Biochemist: What surface does the nanobody cover on this TfoX-like protein from Roseobacteraceae? Here are the two chains, each numbered sequentially, with no antibody scheme.

Target: MALGDSDIAFALELFEPLGDLTTRRMFGGMAIYHQGVIFALLRSDATLLLKAEGDFRARLEADGWDRWTHTRKNGTETSMPYYIIPSEVLDDPESASDLARASLDSR

Starting nanobody: QVQLQESGGGLVQAGGSLRLSCAVSGITFSSAIMYWYRQAPGKQRELVAIILRYGTTVYADSAKGRFTISRDNTKNTVYLQMDNLKPEDTAVYYCNAEEGRVQYWGQGTQVTVSS

Co-folded model of the target and the binder:
């Protein structure tokens, strides 16, 4: 499925309270930045992911967030430092913005 | 009844500028996401720019650095400032408003850039 303009708009609207958002298109998807620092990724299937490192990463995993994995041609999986944003967070822009700030602070 | 009326198109020499306007009525403009699209003859309609309710913008690569989308919620109007125009910018330009996941289209305004 190709990433639609409305999908892009909804993803950015979720984080609009942060301000200073910029984007970069990546093959089929879109990376989202705050003040030049990447914190989120919108995949081509419209799945929205939050970048997490350090202690923040550990907290997301303890909270049961699914980490993005990629299966290589040889069958092995490569884990990416991006976590699928749960639907309850997508329905709560204040929570989403707080978590985006935590992602940015973990860098 | 929702109405989107584009204006500001016309003939301009390469290197010139135009400002498109789209006046919107029949919806709550301040809650709408506004888009500009364009369609050249024989080509698919393509995104030019998006502006969100509070001013966040997204630009297609072809528009970055030359085009600026803006909005004036007091006039229920979205704008597209087009600078350093090139013949390949020749197209019908459409505004689109999205409110409540419903999209509304204008009739379009022709922009023609001569060399």
């Amino acid at each position: 499925m190709a990433l639609g303009d409305s999908d892009i708009a909804f993803a950015l609207e979720l984080f609009e309270p942060l301000g200073d958002l910029t984007t970069r298109r990546m093959f089929g998807g879109m990376a989202i930045y705050h003040q030049g620092v990447i914190f989120a990724l919108l995949r081509s299937d419209a799945t929205l992911l939050l970048k997490a490192e350090g202690d923040f990463r550990a907290r997301l995993e303890a909270d049961g967030w699914d980490r993005w994995t990629h299966t290589r041609k040889n069958g092995t999986e490569t884990s990416m430092p991006y976590y699928i944003i749960p639907s309850e967070v997508l329905d709560d822009p204040e929570s989403a913005s707080d978590l985006a700030r935590a992602s940015l602070d973990s860098r | 009844q929702v109405q989107l009326q584009e204006s500001g198109g016309g003939l301009v020499q390469a290197g010139g500028s135009l400002r498109l306007s789209c006046a919107v009525s029949g919806i709550t403009f301040s809650s709408a996401i506004m888009y500009w699209y364009r369609q050249a003859p024989g080509k698919q309609r393509e995104l030019v720019a998006i502006i969100l309710r509070y001013g966040t913008t997204v630009y297609a690569d072809s528009a970055k650095g030359r085009f600026t989308i803006s909005r004036d919620n007091t006039k229920n109007t979205v704008y597209l400032q087009m600078d350093n125009l090139k013949p390949e910018d020749t197209a019908v330009y459409y505004c689109n408003a999205e409110e409540g996941r419903v999209q509304y289209w204008g009739q379009g305004t022709q922009v023609t850039v001569s060399s």

Structural biologist: It covers a helical stretch near the target's N-terminus, where acidic Asp5, Glu13 and Glu16 lie alongside Ser6, Ala9 and Leu12. All the structures and binding effects here come from computation, and none is measured.

Biochemist: What would you expect the nanobody change Q103D to do to binding, if anything?

Structural biologist: Probably weaken it greatly. Gln103, in CDR3, only grazes the target's Ser6, yet with Asp there the complex has no reliable pose. So slight a contact doesn't explain the loss, though extra negative charge may be unwelcome near an acidic helix. The starting design remains the parent, the best so far.

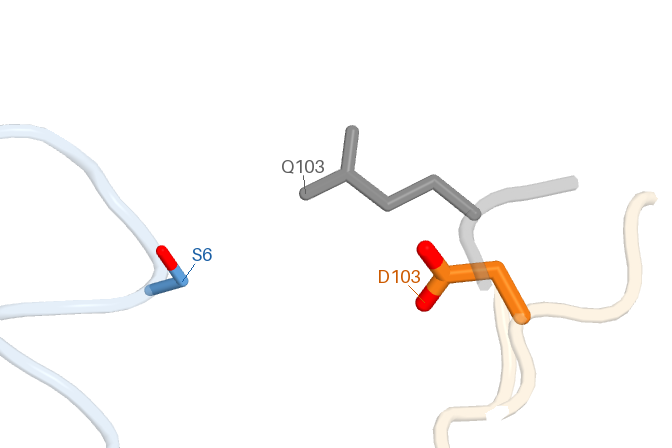
Q103D near the target's Ser6, with the old side chain gray, the new one orange and target residues blue. Only one of the repeated predictions is pictured each time, with dashes for its possible hydrogen bonds; the text counts only contacts that most of the models share.

Biochemist: How should Y54D with G55P rank against the parent?

Structural biologist: Far below it in predicted binding. Both CDR2 residues make backbone hydrogen bonds to the target's Glu16, and Tyr54 also rests against it. The variant cannot be placed with confidence. Asp could repel the glutamate, and proline lacks a backbone NH to donate, but the two effects can't be separated.

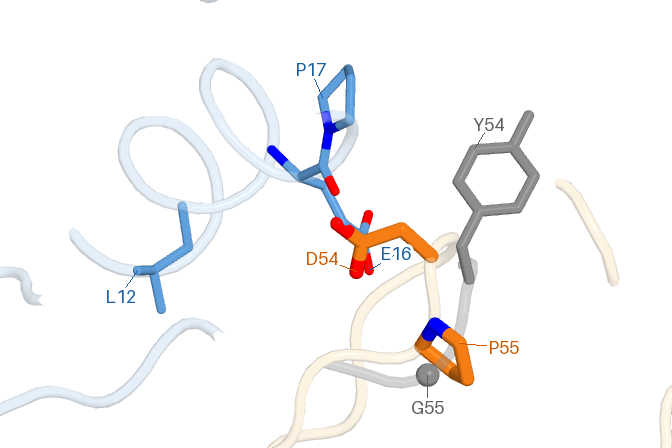
Y54D and G55P laid onto the parent's pose, with the target's Leu12, Glu16 and Pro17.

Biochemist: Is Y35W predicted to be an improvement?

Structural biologist: No, a step backward. Tyr35 in CDR1 lies against the target's Asp5, and the Trp version has no dependable binding mode. Perhaps the larger ring doesn't fit that space.

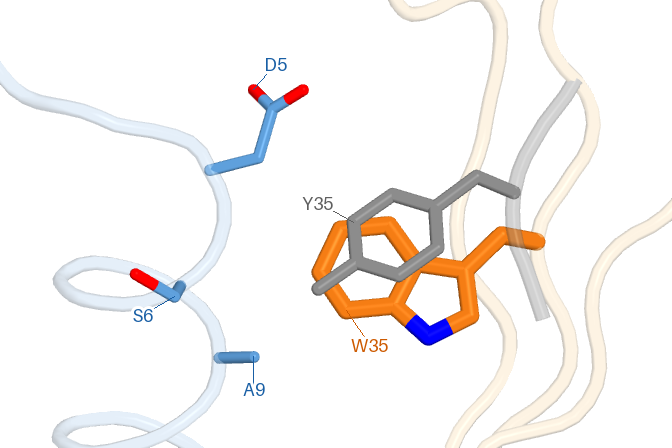
Y35W with the target's Asp5, Ser6 and Ala9.

Biochemist: True or false: Y54K is predicted to bind less tightly than the parent.

Structural biologist: False; it comes out roughly equal. Lys54 still leans on the target's Glu16, but the backbone hydrogen bonds from nanobody positions 54, 55 and 56 disappear, as does Thr56's packing. Attraction between opposite charges might compensate, though no salt bridge appears. The parent stays.

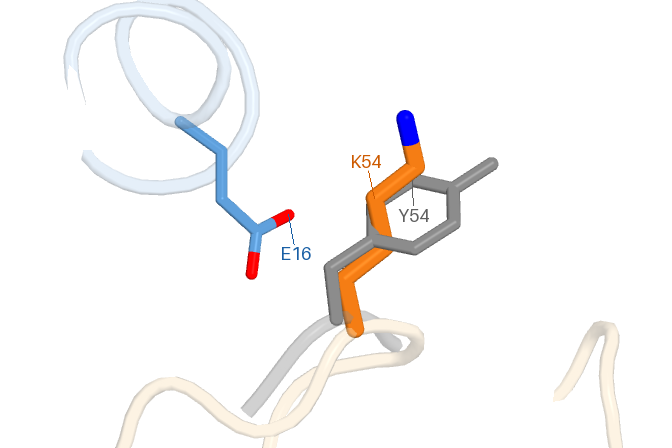
Y54K beside the target's Glu16.

Biochemist: What do you expect from L52R together with G55A?

Structural biologist: Probably much weaker binding. Leu52, in CDR2, nestles among the target's Ala9, Leu12, Glu13 and Glu16, while Gly55 bonds to Glu16 through its backbone. No convincing pose survives. Arg might seem suited to the glutamates, but it could put a charge where Ala9 and Leu12 offer only hydrocarbon. The alanine may contribute too.

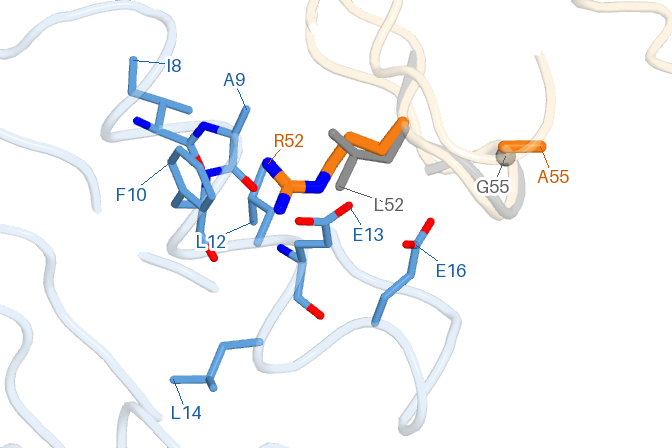
L52R and G55A laid onto the parent's pose, with target residues including Ala9, Leu12, Glu13 and Glu16.

Biochemist: Where does L52F with G55E rank?

Structural biologist: Far below the parent, by prediction, with the placement uncertain. Phe stays hydrophobic but may be too broad for Leu52's seat on the helix, and Glu55 brings an acid to a position that bonds to the target's Glu16. Either could be responsible.

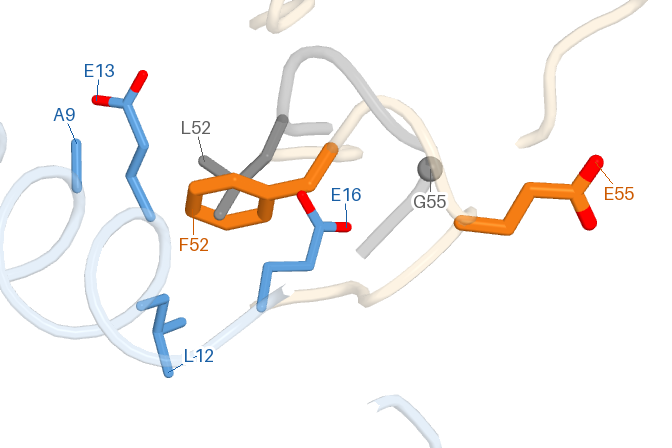
L52F and G55E with the target's Ala9, Leu12, Glu13 and Glu16.

Biochemist: Is I33N with E98Y predicted to improve on the parent?

Structural biologist: No, it's a large step backward. Ile33 in CDR1 covers the target's Ala9, and Glu98 in CDR3 hydrogen-bonds to its Ser6. The variant finds no settled position. Asn offers less nonpolar surface and Tyr replaces a carboxylate with a bulky ring, so both contacts are plausibly disturbed.

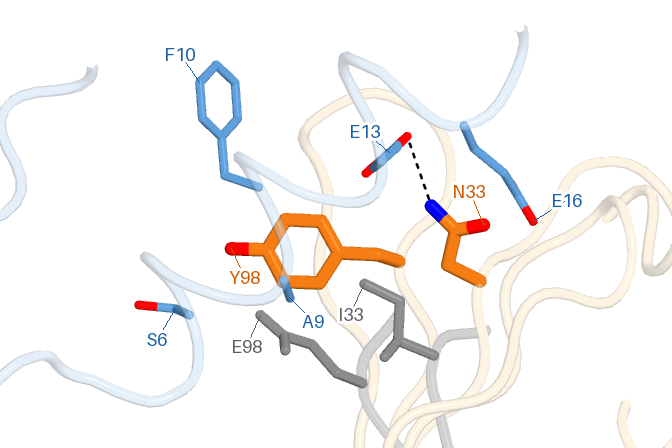
I33N and E98Y with target residues including Ser6, Ala9, Phe10 and Glu13.

Biochemist: True or false: I33R with V58L is predicted to bind less tightly.

Structural biologist: False; it should bind more tightly. Where Ile33 reached only the target's Ala9, Arg33 stretches across Ala9, Phe10 and Glu13 and forms a salt bridge with Glu13. Arginine's long stem can pack while its tip pairs with an acid. In CDR2, Val58 merely brushed the target's Ile8, Leu12 and Thr23, whereas the longer Leu58 settles against Leu12, Thr23 and Met30.

The nanobody's residues 54 and 55 lose their backbone bonds to Glu16, but the new contacts apparently outweigh that. Neither change can be credited alone, and both go into the new parent.

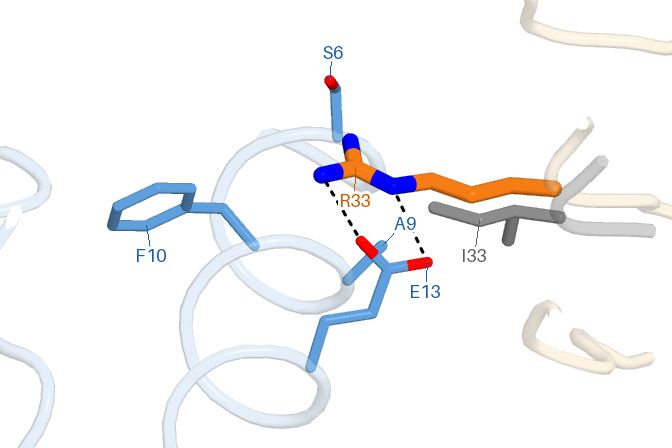
I33R with the target's Ser6, Ala9, Phe10 and Glu13.

Biochemist: What would you expect Y54M to do?

Structural biologist: Probably strengthen binding. In this parent, Tyr54 simply rests on the target's Glu16. Met54 touches both Glu16 and Pro17, and the backbone bonds from positions 54 and 55 return. A flexible, nonpolar side chain may fit against the proline while letting the loop sit closer. This becomes the parent.

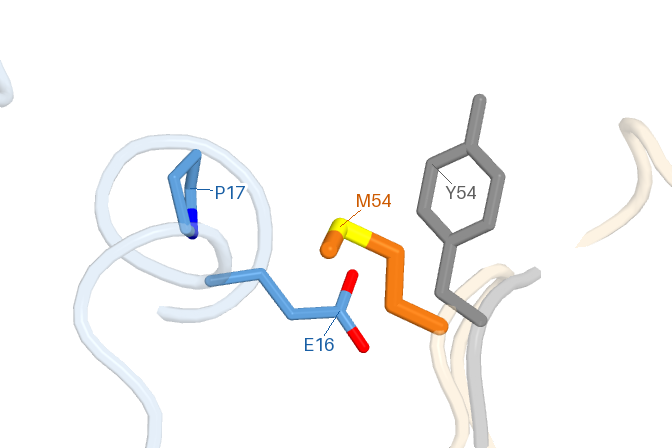
Y54M with the target's Glu16 and Pro17.

Biochemist: How should R33A with Y35D rank?

Structural biologist: Far below the parent in the predictions, with no trustworthy pose. Ala is too short for Arg33's salt bridge and broad packing, while Asp35 would put an acid where tyrosine meets the target's Asp5. Lost attraction and added repulsion are both plausible.

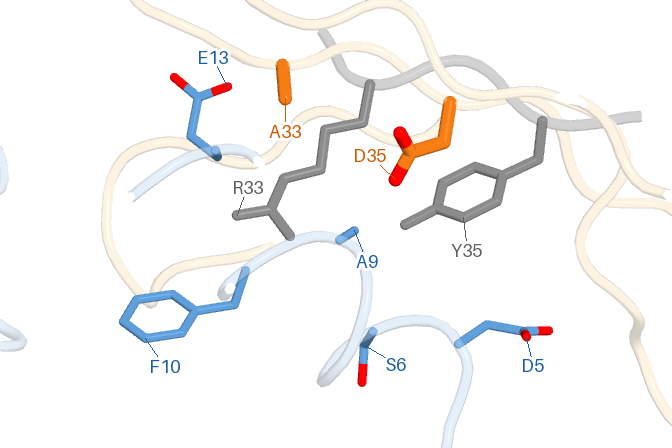
R33A and Y35D with the target's Asp5, Ser6, Ala9, Phe10 and Glu13.

Biochemist: Is I50K with L52N predicted to be an improvement?

Structural biologist: No, a major setback, and the binding mode is unresolved. Ile50 in CDR2 hardly meets the target's Asp5, whereas Leu52 contacts four helix residues. Asn is close to leucine in size but polar, which may spoil that packing. Lys50 could also be at fault.

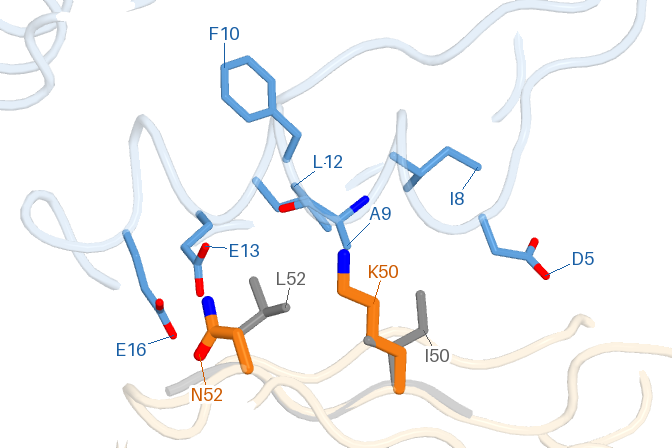
I50K and L52N laid onto the parent's pose, with target residues including Asp5, Ala9, Leu12, Glu13 and Glu16.

Biochemist: True or false: L52A is predicted to bind less tightly.

Structural biologist: True, far less tightly. This isolates position 52, and trimming it alone leaves no credible pose. A methyl group presumably can't fill the space among the target's Ala9, Leu12, Glu13 and Glu16, which suggests that leucine anchors the interface.

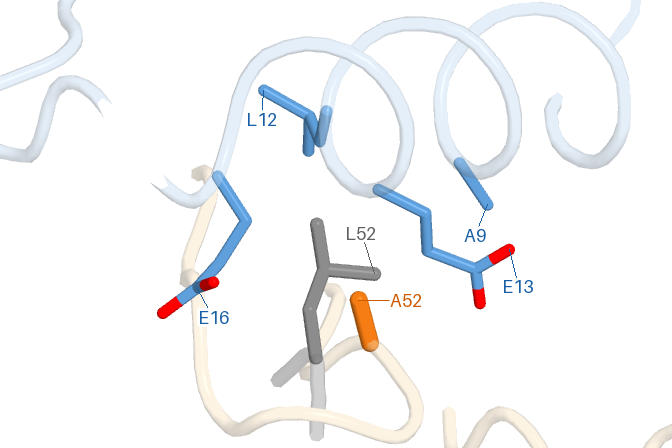
L52A with the target's Ala9, Leu12, Glu13 and Glu16.

Biochemist: What do you expect G55R with Q103I to do?

Structural biologist: Probably nothing much. Arg55 keeps glycine's backbone bond to the target's Glu16 and adds no salt bridge. Ile103 gives up glutamine's faint contact with the target's Ser6. So neither Gly55 nor Gln103 appears indispensable, but the parent is unchanged.

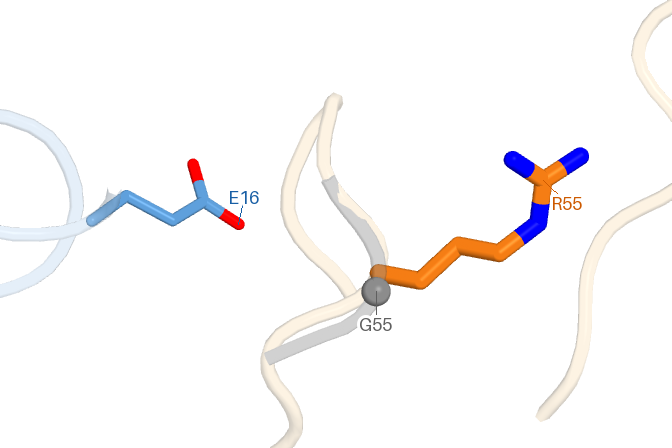
G55R beside the target's Glu16.

Biochemist: Where does G55Y rank?

Structural biologist: Above the parent in predicted binding. Tyr55 makes the same backbone bond to the target's Glu16 as glycine, so the contacts don't explain the gain. Replacing flexible glycine might steady the loop, though the design with Arg there shows no such benefit. Tyr55 is carried forward.

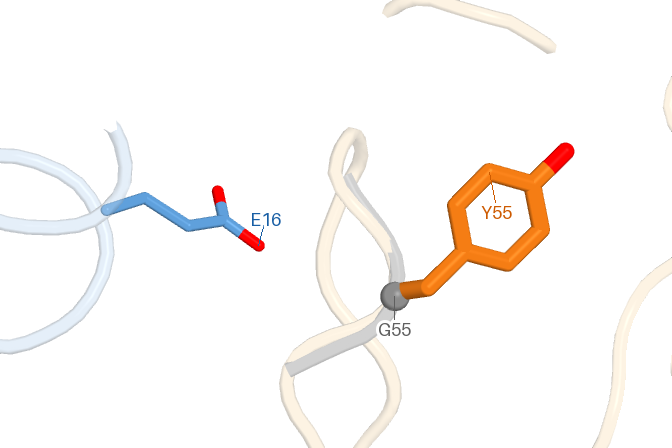
G55Y beside the target's Glu16.

Biochemist: Is L52A with Q103I predicted to improve on this parent?

Structural biologist: No, it falls far behind, with no well-defined pose. It removes Leu52's hold on the helix and Gln103's marginal touch on the target's Ser6. L52A alone is damaging in the previous parent, while Ile103 is tolerated alongside Arg55, so the missing leucine is the likely cause.

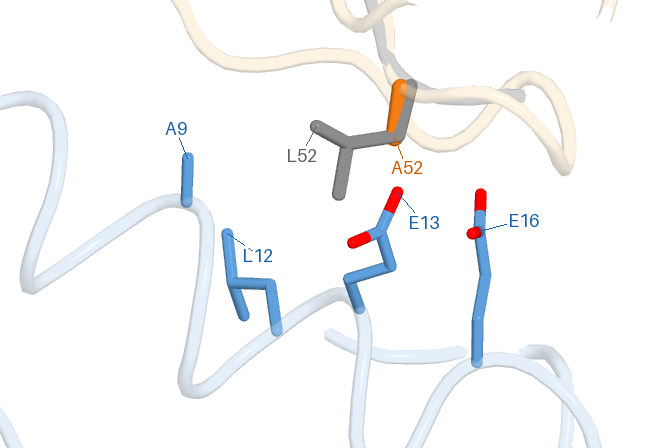
L52A laid onto the parent's pose, with the target's Ala9, Leu12, Glu13 and Glu16.

Biochemist: True or false: I50L with R53K is predicted to bind less tightly.

Structural biologist: False; tighter binding is expected. Leu50 loses isoleucine's slight contact with the target's Asp5, and Lys53 in CDR2 lies against Glu13 without the salt bridge Arg53 made. Elsewhere on the nanobody, Tyr35 stops packing against Asp5, and Arg33 gains a hydrogen bond to the target's Ser6.

Arg33 already pairs with Glu13, so a second bridge may be dispensable. Still, the contacts explain the gain only partly, and neither change is isolated. Both join the parent.

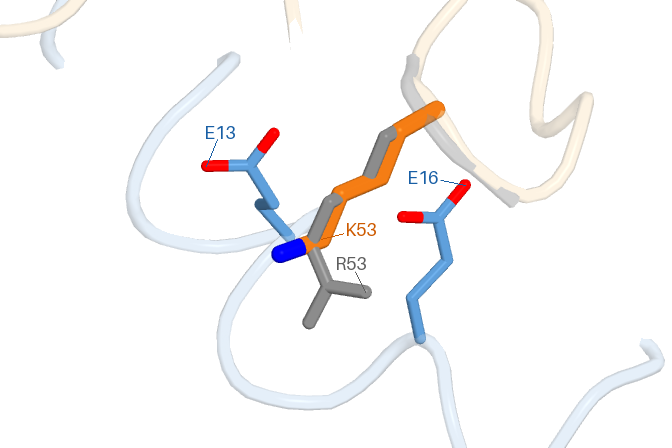
R53K with the target's Glu13 and Glu16.

Biochemist: What would you expect from L52V with L58P?

Structural biologist: Probably a severe weakening, as the complex has no clear arrangement. Valine is shorter than Leu52 and may not reach as well into the helix surface. Proline could distort the backbone and forfeit Leu58's contact with the target's Met30, its remaining partner in this parent. Their shares are unknown.

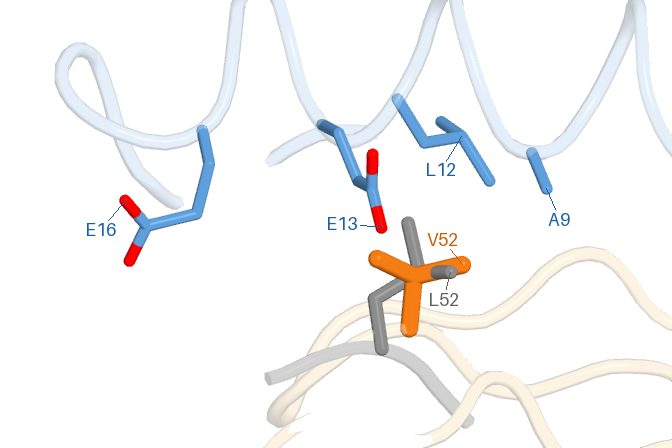
L52V with the target's Ala9, Leu12, Glu13 and Glu16.

Biochemist: Which design is best overall?

Structural biologist: The one carrying I33R, I50L, R53K, Y54M, G55Y and V58L. It is predicted to bind far better than the start, with a confidently modelled interface.

Its sequence: QVQLQESGGGLVQAGGSLRLSCAVSGITFSSARMYWYRQAPGKQRELVALILKMYTTLYADSAKGRFTISRDNTKNTVYLQMDNLKPEDTAVYYCNAEEGRVQYWGQGTQVTVSS

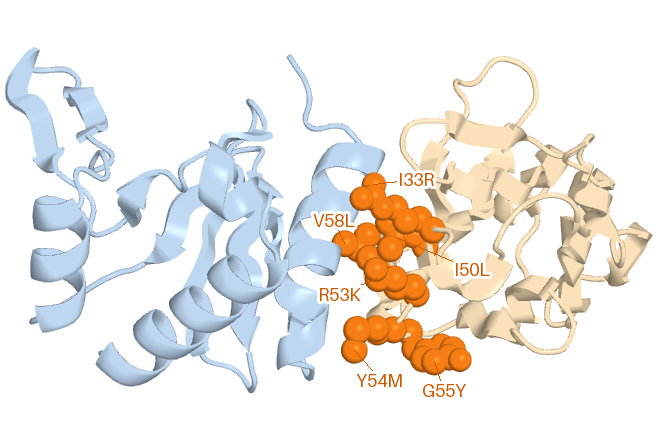
The final complex, with the target pale blue, the nanobody pale orange and side chains that differ from the start as orange spheres.

Biochemist: So what does this target want from a binder?

Structural biologist: The predictions favor a nonpolar center with polar contacts around it. The nanobody's Leu52 fills the space among the target's Ala9, Leu12, Glu13 and Glu16, and every design replacing it fares much worse. Long, positive Arg33 spans the target's Ser6 to Glu13, with Lys53 alongside Glu13.

The backbone of nanobody residues 54 to 56 bonds to the target's Glu16, with Met favored at 54, where it reaches Pro17, Tyr at 55, and Thr56 adding a further hydrogen bond. Leu58 supplies a hydrophobic contact with the target's Met30. Toward the helix's start, framework Tyr37 and Leu47 meet the target's Asp5, and Glu98 bonds to its Ser6.

The predictions argue against shrinking Leu52, putting Trp at 35 or Asp at 103. More tentatively, since those changes come in pairs, they disfavor new acids at 35, 54 and 55, short side chains at 33, and proline in CDR2.